# Fitting a minibinder to an acyl carrier protein

The binder covers a mostly helical patch on an acyl carrier protein from Elusimicrobiota. On one side, aspartates surround an exposed leucine, with a serine, an alanine and a valine close by. On the other, a threonine leads toward a tyrosine, an isoleucine, a glycine and a lysine.

Target sequence: MIKEEIIRKVNDALIKEFELDPAVMKPDANFFADLGLDSLDAVDMVVVLEQAFKVKMRTNYEIGKIITLNDLYNYIEGLMKKNV

Starting binder, 94 residues: SAAERMIFRVKEAAKFIEAILLVMINEPVKDPKIKKEMFEFVNKVASDEYEKVKEVIEDQDEKGEEIDEDEVRRMLPKFSEDMKKIIEELVKQQ

Predicted starting complex, target first:
Amino acid sequence: MIKEEIIRKVNDALIKEFELDPAVMKPDANFFADLGLDSLDAVDMVVVLEQAFKVKMRTNYEIGKIITLNDLYNYIEGLMKKNV
Amino acid sequence: SAAERMIFRVKEAAKFIEAILLVMINEPVKDPKIKKEMFEFVNKVASDEYEKVKEVIEDQDEKGEEIDEDEVRRMLPKFSEDMKKIIEELVKQQ
Repeated sequence: MIKEEIIRKVNDALIKEFELDPAVMKPDANFFADLGLDSLDAVDMVVVLEQAFKVKMRTNYEIGKIITLNDLYNYIEGLMKKNV
Repeated sequence: SAAERMIFRVKEAAKFIEAILLVMINEPVKDPKIKKEMFEFVNKVASDEYEKVKEVIEDQDEKGEEIDEDEVRRMLPKFSEDMKKIIEELVKQQ
């Protein structure tokens, strides 16, 4: 799966799940400060993305590095490459 | 049950908050002994906060009340902000 497809699929899933305005879906958008999500929303986001990409996302130290949409795209790309 | 599902979500949310706080400590804190102490502090406070929120949920469930998700959402963001401020101050004292 190419990076552009990952970006589109992530954005579509999050916009649908959290009813986000597509205009706020910038790569540097902060989940909490810019998208207005909280830590319970982060749990829901993990579930949605695990289902969409058929991957497992562990709530560990590495997930604490995911602050922006761009961080999330890169994280998922890394997970997808390990399964290929 | 609704209470069990909310407790699970709160536990995972507390793990997200803890992970963010540990990342905030890991690079700027160079001294291994101080880093260990700060990691232990974060682990304990995150665990304590989870238990507080869990008790609120369990009390509502025991009384037959609906789980007040709005109250839970208010507790977690405040905890996260308070802890970030404390960690930033501790890192600054390095």

All structures and binding outcomes here are computed predictions, and none comes from an experiment.

The binder meets the target through helix 1, which holds positions 9 to 26, and helix 3, which holds the later positions discussed. Every mutation is in the binder. Each candidate is made from, and compared with, the best design so far, called the baseline.

## Candidate 1: tyrosine in place of Arg9, histidine in place of Asn26

Problem: Arg9 forms a salt bridge with the target's Asp44, while Asn26 packs against and hydrogen-bonds to its Tyr61. Is predicted binding preserved, improved or reduced following these mutations?

Solution: Greatly reduced. The candidate has no reliable modelled position on the target. Tyrosine cannot supply the salt bridge's positive charge, though either mutation could be responsible.

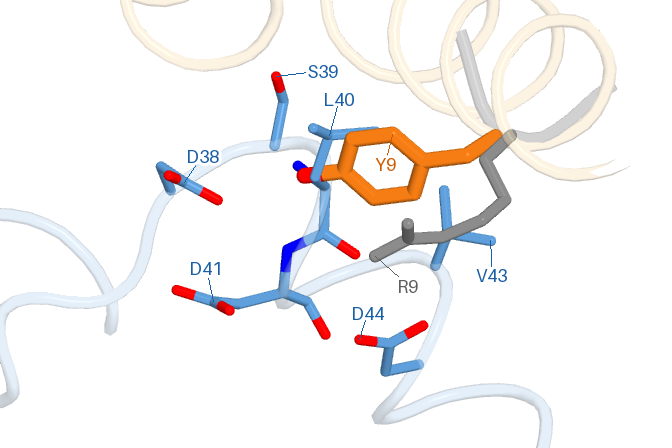
Tyrosine in place of Arg9, overlaid on the baseline's pose near the target's Leu40 and Asp44, with the old side chain gray, the new one orange and target residues blue. The close-ups each come from a single predicted structure, whose polar contacts are dashed; the discussion ignores those that don't recur across predictions.

## Candidate 2: leucine in place of Ile20, serine in place of Arg73

Problem: Ile20 rests on the target's Phe32 and Gly64. Arg73 forms salt bridges with its Asp38 and Asp41 and lies against its Leu40. Should we expect this candidate to bind worse than the baseline?

Solution: Yes, far worse, and its placement is uncertain. Serine is too short and lacks the charge to bridge the aspartates, although leucine's different branching may also matter.

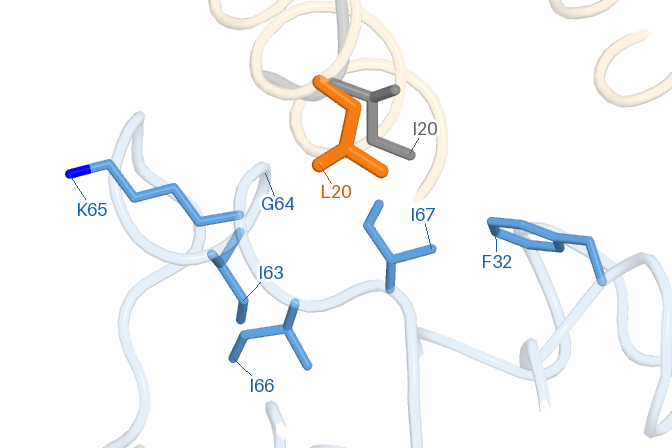
Leucine in place of Ile20, overlaid on the baseline's pose near the target's Phe32 and Gly64.

## Candidate 3: leucine in place of Ala13, asparagine in place of Ala19

Problem: Ala13 sits against the target's Ser39 and Leu40, and Ala19 only grazes its Asn60, Tyr61, Ile63 and Gly64. What's the likely effect of these mutations?

Solution: Likely a large loss in binding. No dependable arrangement emerges. Both replacements are bigger than alanine, so either might hold the helix away from the target.

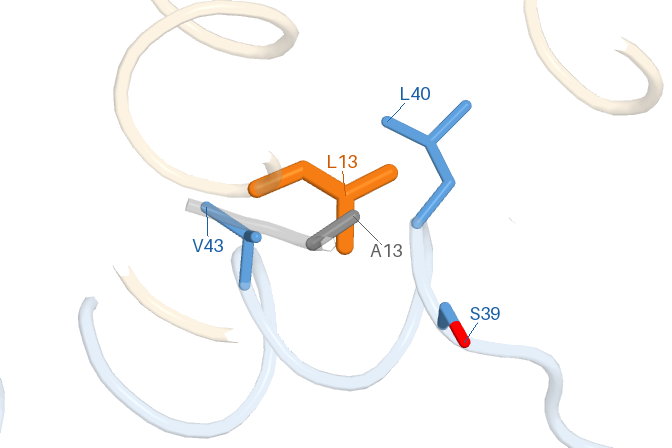
Leucine in place of Ala13, with the target's Ser39, Leu40 and Val43.

## Candidate 4: phenylalanine in place of both Arg9 and Val23

Problem: Arg9 pairs with the target's Asp44, and Val23 nestles against its Tyr61, Gly64 and Lys65. Would this candidate outcompete the baseline for the target?

Solution: No, it is predicted to lose badly. The complex cannot be modelled with confidence. One ring removes a salt bridge, and the other may be too large for valine's space.

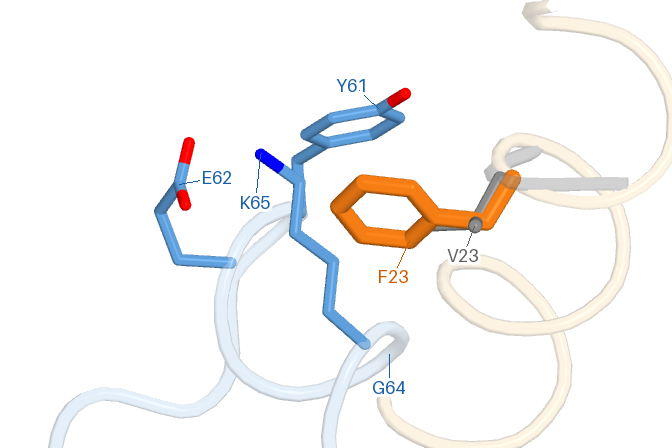
Phenylalanine in place of Val23, overlaid on the baseline's pose near the target's Tyr61, Gly64 and Lys65.

## Candidate 5: arginine in place of Ile17, tryptophan in place of Val23

Problem: Ile17 touches the target's Ser39, and Val23 its Tyr61, Gly64 and Lys65. Do these mutations preserve, improve or reduce predicted binding?

Solution: They reduce it sharply, leaving no trustworthy pose. A partly buried charge at 17 or crowding at 23 could each account for this.

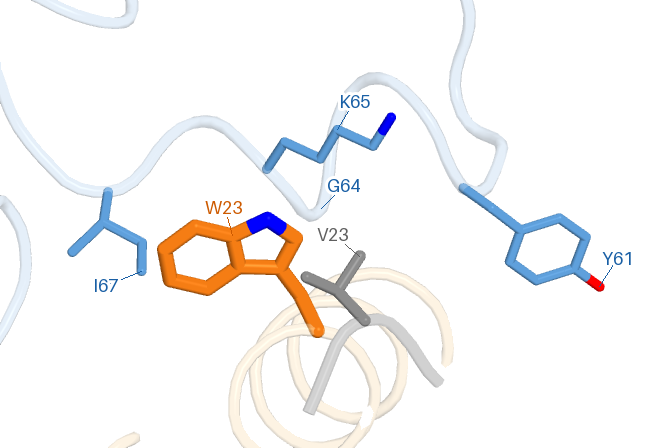
Tryptophan in place of Val23, with the target's Tyr61, Gly64 and Lys65.

## Candidate 6: isoleucine in place of Glu12, threonine in place of Arg73

Problem: Glu12 lies against the target's Val43 and hydrogen-bonds to its Thr59. Arg73 bridges the target's Asp38 and Asp41. In deciding what to keep, should we expect weaker binding?

Solution: Yes, much weaker, with no clear docking position. Isoleucine's side chain cannot hydrogen-bond and threonine cannot form salt bridges, so both probably cost something.

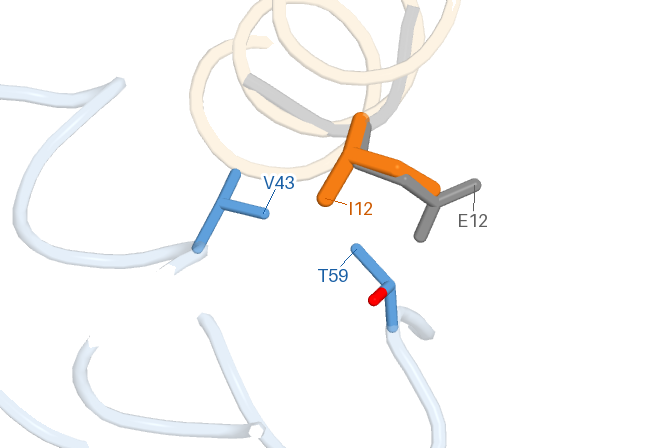
Isoleucine in place of Glu12, overlaid on the baseline's pose near the target's Val43 and Thr59.

## Candidate 7: lysine in place of Phe16, alanine in place of Val23

Problem: Phe16 packs against the target's Ala42 and Ile63, and Val23 against its Tyr61, Gly64 and Lys65. What effect is likely?

Solution: Likely a steep loss in binding, and the pose is unresolved. Lysine brings charge to a nonpolar spot while alanine fills less space than valine; their effects cannot be separated.

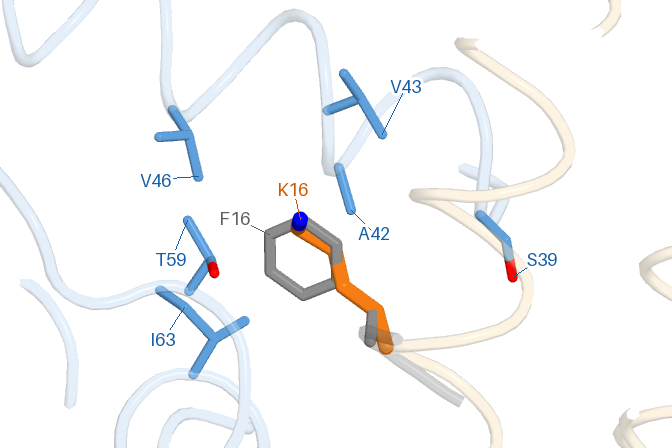
Lysine in place of Phe16, with the target's Ala42, Val43 and Ile63.

## Candidate 8: serine in place of Glu12

Problem: Glu12 reaches both Val43 and Thr59 of the target. Would the serine candidate outcompete the baseline?

Solution: No, it is expected to fall far behind. This mutation alone leaves the binder without a convincing placement. Serine can hydrogen-bond, but probably lacks the reach to span both target residues.

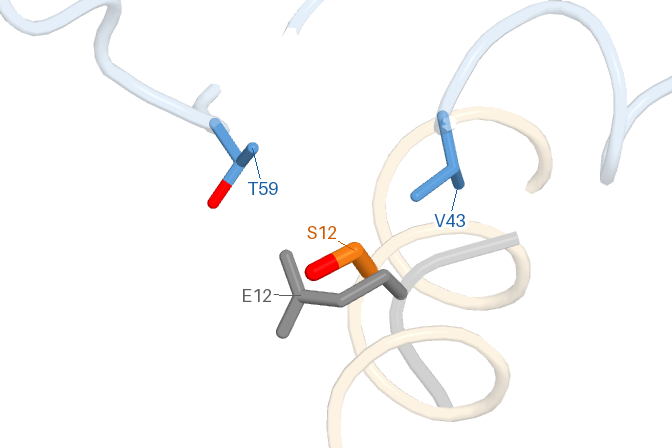
Serine in place of Glu12, with the target's Val43 and Thr59.

## Candidate 9: alanine in place of Leu22, phenylalanine in place of Leu76

Problem: Leu22 leans on the target's Tyr61, and Leu76 on its Leu40. Is predicted binding preserved, improved or reduced?

Solution: Reduced. Ala22 still meets the target's Tyr61, but Phe76 only brushes its Leu40, and the binder's Lys15 leaves the target's Thr59. Looser packing at either mutated site may be the cause.

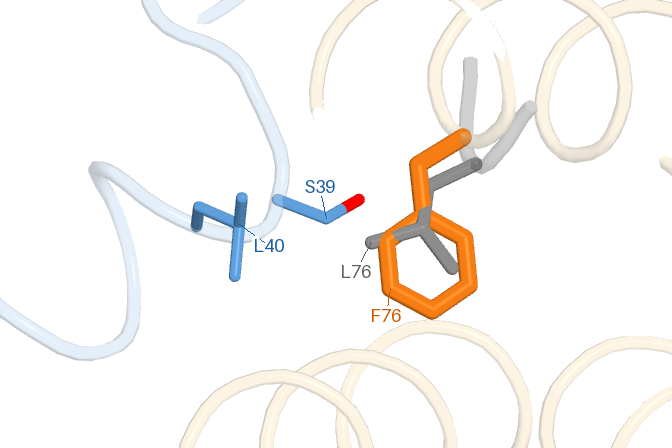
Phenylalanine in place of Leu76, with the target's Ser39 and Leu40.

## Candidate 10: methionine in place of Val72

Problem: Val72 makes only glancing contact with the target's Leu40. Should this candidate be expected to bind worse than the baseline?

Solution: Yes, far worse, with no credible pose. So faint a contact does not explain the loss; a larger side chain may disturb the binder's own packing.

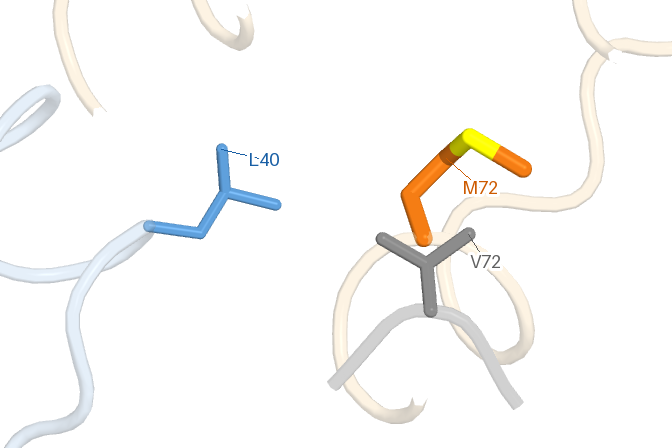
Methionine in place of Val72, with the target's Leu40.

## Candidate 11: isoleucine in place of Phe16

Problem: The ring of Phe16 rests on the target's Ala42 and Ile63. What's the likely effect of this mutation?

Solution: Likely a gain in binding, and this candidate becomes the baseline. Ile16 packs against the target's Ala42, Val43 and Thr59. The binder's Ala19 now settles on the target's Tyr61, and the binder's Ile20 reaches the target's Ile67. A smaller side chain that stays nonpolar seems to let the helix seat more closely.

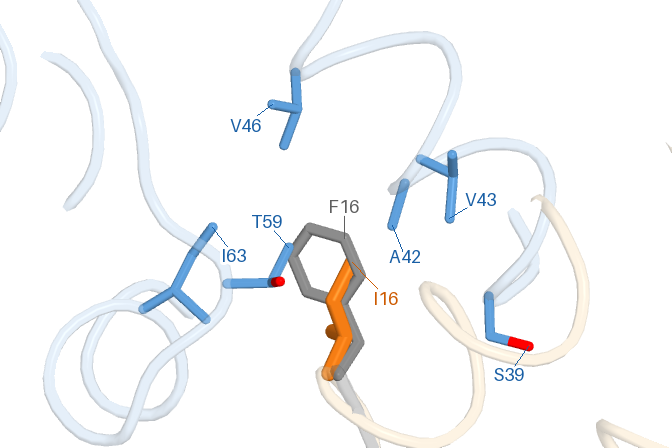
Isoleucine in place of Phe16, with the target's Ala42, Val43, Thr59 and Ile63.

## Candidate 12: isoleucine in place of Val72

Problem: Val72 still just skims the target's Leu40. Would this candidate outcompete the baseline, which now carries Ile16?

Solution: No, it is predicted to lose heavily, and it cannot be placed reliably. The contacts again offer no explanation, but the position seems intolerant of even one extra carbon.

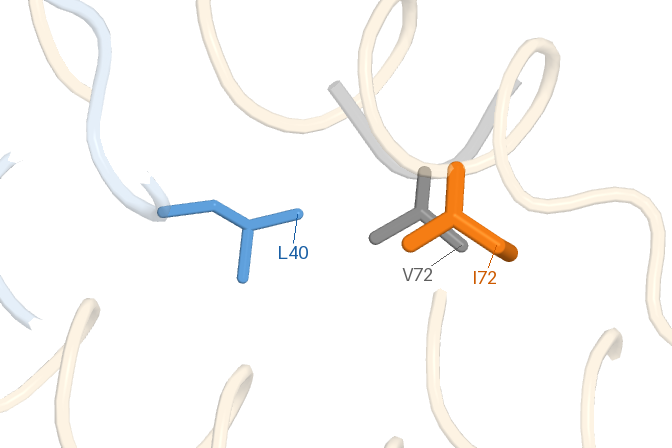
Isoleucine in place of Val72, with the target's Leu40.

## Candidate 13: asparagine in place of Ile20, glutamine in place of Leu76

Problem: Ile20 covers the target's Phe32, Gly64 and Ile67, and Leu76 meets its Leu40. Is predicted binding preserved, improved or reduced following these mutations?

Solution: Reduced. Asn20 trades its packing for a hydrogen bond to the backbone of the target's Gly64, and Gln76 makes no lasting contact. The binder's Ala19 also slips off the target's Tyr61. One hydrogen bond apparently cannot repay the lost nonpolar contact.

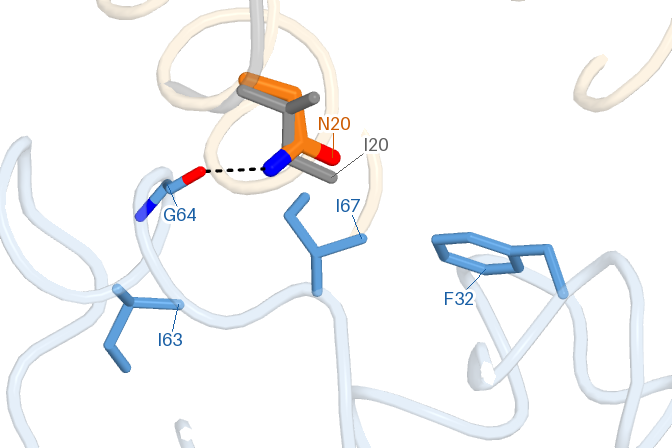
Asparagine in place of Ile20, with the target's Phe32, Gly64 and Ile67.

## Candidate 14: glutamine in place of Pro77, serine in place of Lys84

Problem: Pro77 hardly reaches the target's Asp38, and Lys84 has no persistent contact with the target. Should we expect worse binding than the baseline's?

Solution: No, it should bind far better by prediction, and both mutations join Ile16 in the baseline. Gln77 still only grazes the target's Asp38, Ser84 stays out of contact, and the binder's Ile20 loses the target's Ile67, so contacts do not explain the gain. Removing proline, which lacks a backbone hydrogen-bond donor, may steady helix 3, but neither mutation is tested alone.

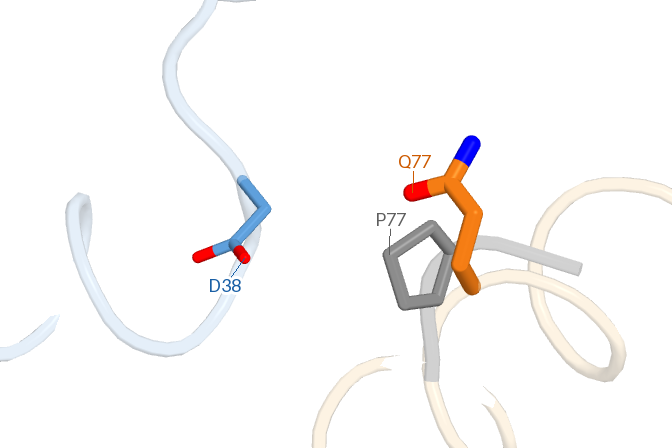
Glutamine in place of Pro77, with the target's Asp38.

## Candidate 15: glutamate in place of Val23

Problem: Val23 fits against the target's Tyr61, Gly64 and Lys65. What is this mutation likely to do?

Solution: Likely a large loss in binding. Glu23 keeps the target's Gly64 and Lys65 but loses its Tyr61. The binder's Lys15 and Ile16 also leave the target's Thr59, and Ile20 leaves the target's Gly64. Despite the nearby lysine, this site appears to suit valine's size and nonpolar character better than a negative charge.

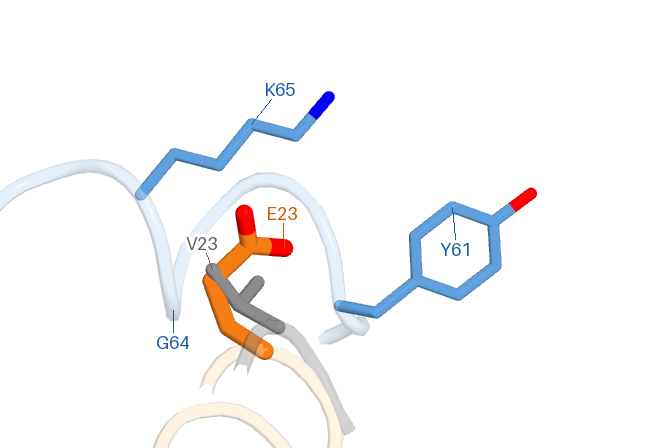
Glutamate in place of Val23, with the target's Tyr61, Gly64 and Lys65.

## Candidate 16: arginine in place of Glu12, isoleucine in place of Lys15

Problem: Glu12 packs on the target's Val43 and hydrogen-bonds to its Thr59, which Lys15 also touches. Would this candidate outcompete the baseline?

Solution: No, it is predicted to trail by a wide margin. Arg12 keeps the Val43 contact but loses the hydrogen bond. Ile15 still touches the target's Thr59, while the binder's Ile16 shifts from that threonine to the target's Ile63. The missing bond is a plausible cause, though Ile15 may contribute.

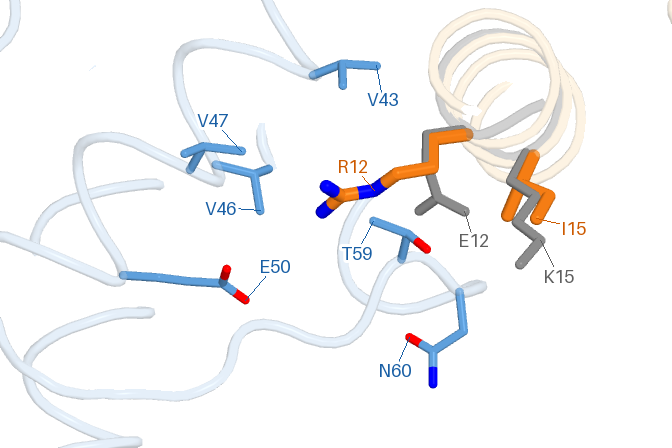
Arginine in place of Glu12 and isoleucine in place of Lys15, with the target's Val43 and Thr59.

## Candidate 17: aspartate in place of Asn26

Problem: Asn26 both packs against and hydrogen-bonds to the target's Tyr61. Does this mutation preserve, improve or reduce predicted binding?

Solution: It reduces it. Asp26 keeps both interactions, yet the binder's Arg9 loses its packing on the target's Leu40, and Lys15 and Ile16 lose the target's Thr59. The local contacts give no reason; the added charge may shift the helix slightly.

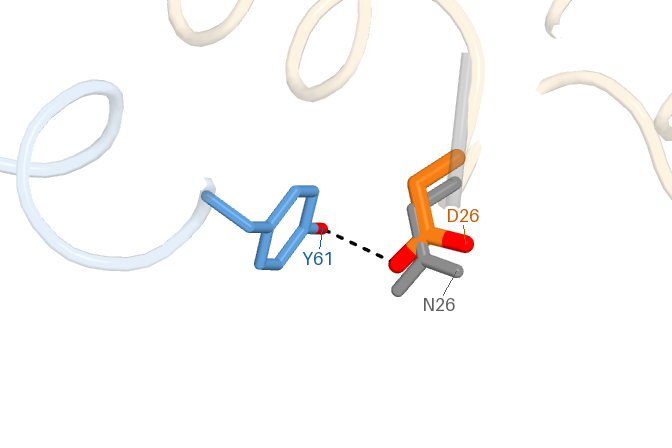
Aspartate in place of Asn26, with the target's Tyr61.

## Candidate 18: tyrosine in place of Ala13

Problem: Ala13 lies close against the target's Ser39. Should we expect this candidate to bind worse than the baseline?

Solution: Yes, much worse, and no firm pose results. With the earlier leucine candidate, this suggests there is little room here beyond a methyl group.

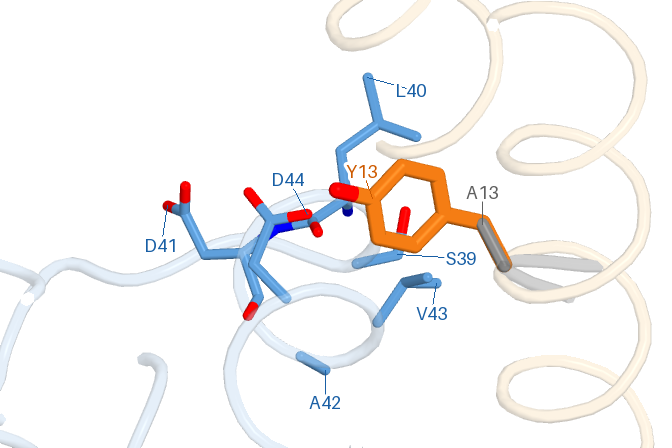
Tyrosine in place of Ala13, overlaid on the baseline's pose near the target's Ser39, Leu40 and Val43.

## Candidate 19: glutamine in place of Glu12, proline in place of Ala19

Problem: Glu12 contacts the target's Val43 and Thr59, and Ala19 rests on its Tyr61. What's the likely effect of these mutations?

Solution: Likely a severe loss in binding, with the binder's position left in doubt. Proline may kink helix 1, and uncharged glutamine may accept a hydrogen bond less strongly than glutamate.

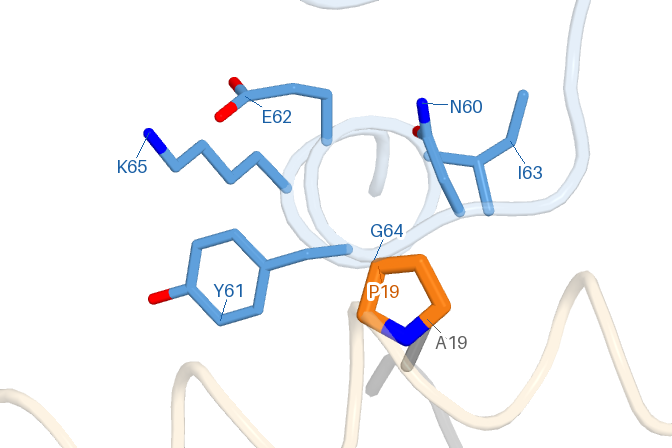
Proline in place of Ala19, overlaid on the baseline's pose near the target's Tyr61 and Gly64.

## The resulting design

Candidate 14 is the best overall, carrying isoleucine in place of Phe16, glutamine in place of Pro77 and serine in place of Lys84. It is predicted to bind far better than the starting design, through a confidently modelled interface.

Final sequence: SAAERMIFRVKEAAKIIEAILLVMINEPVKDPKIKKEMFEFVNKVASDEYEKVKEVIEDQDEKGEEIDEDEVRRMLQKFSEDMSKIIEELVKQQ

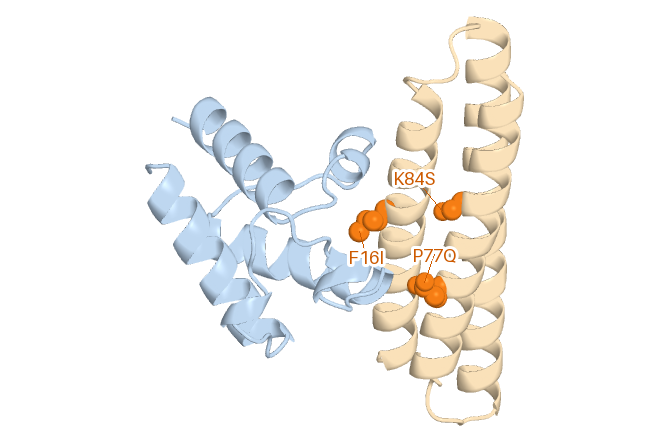
The whole final complex, with the target pale blue, the binder pale orange and the side chains that differ from the start as orange spheres.

## What this target wants from a binder

The predictions favor compact nonpolar side chains along binder helix 1: Ile16 against the target's Ala42, Val43 and Thr59, Ile20 against its Phe32 and Gly64, and Val23 against its Tyr61, Gly64 and Lys65. Alanine appears to suit the close approaches at 13 and 19.

Around that core, they favor Glu12 hydrogen-bonding to the target's Thr59 and neutral Asn26 to its Tyr61. Arg9 and Arg73 complement the target's Asp44, Asp38 and Asp41, while Leu76 covers its Leu40. Support for these three comes only from paired mutations.

In helix 3, the predictions favor keeping Val72 and taking Gln77 and Ser84 together, though none makes substantial contact. They disfavor extra bulk at 13 and 72, negative charge at 23 and 26, and shortening Glu12. Less certainly, they also disfavor rings at 23, proline within helix 1 and polar replacements in the nonpolar core.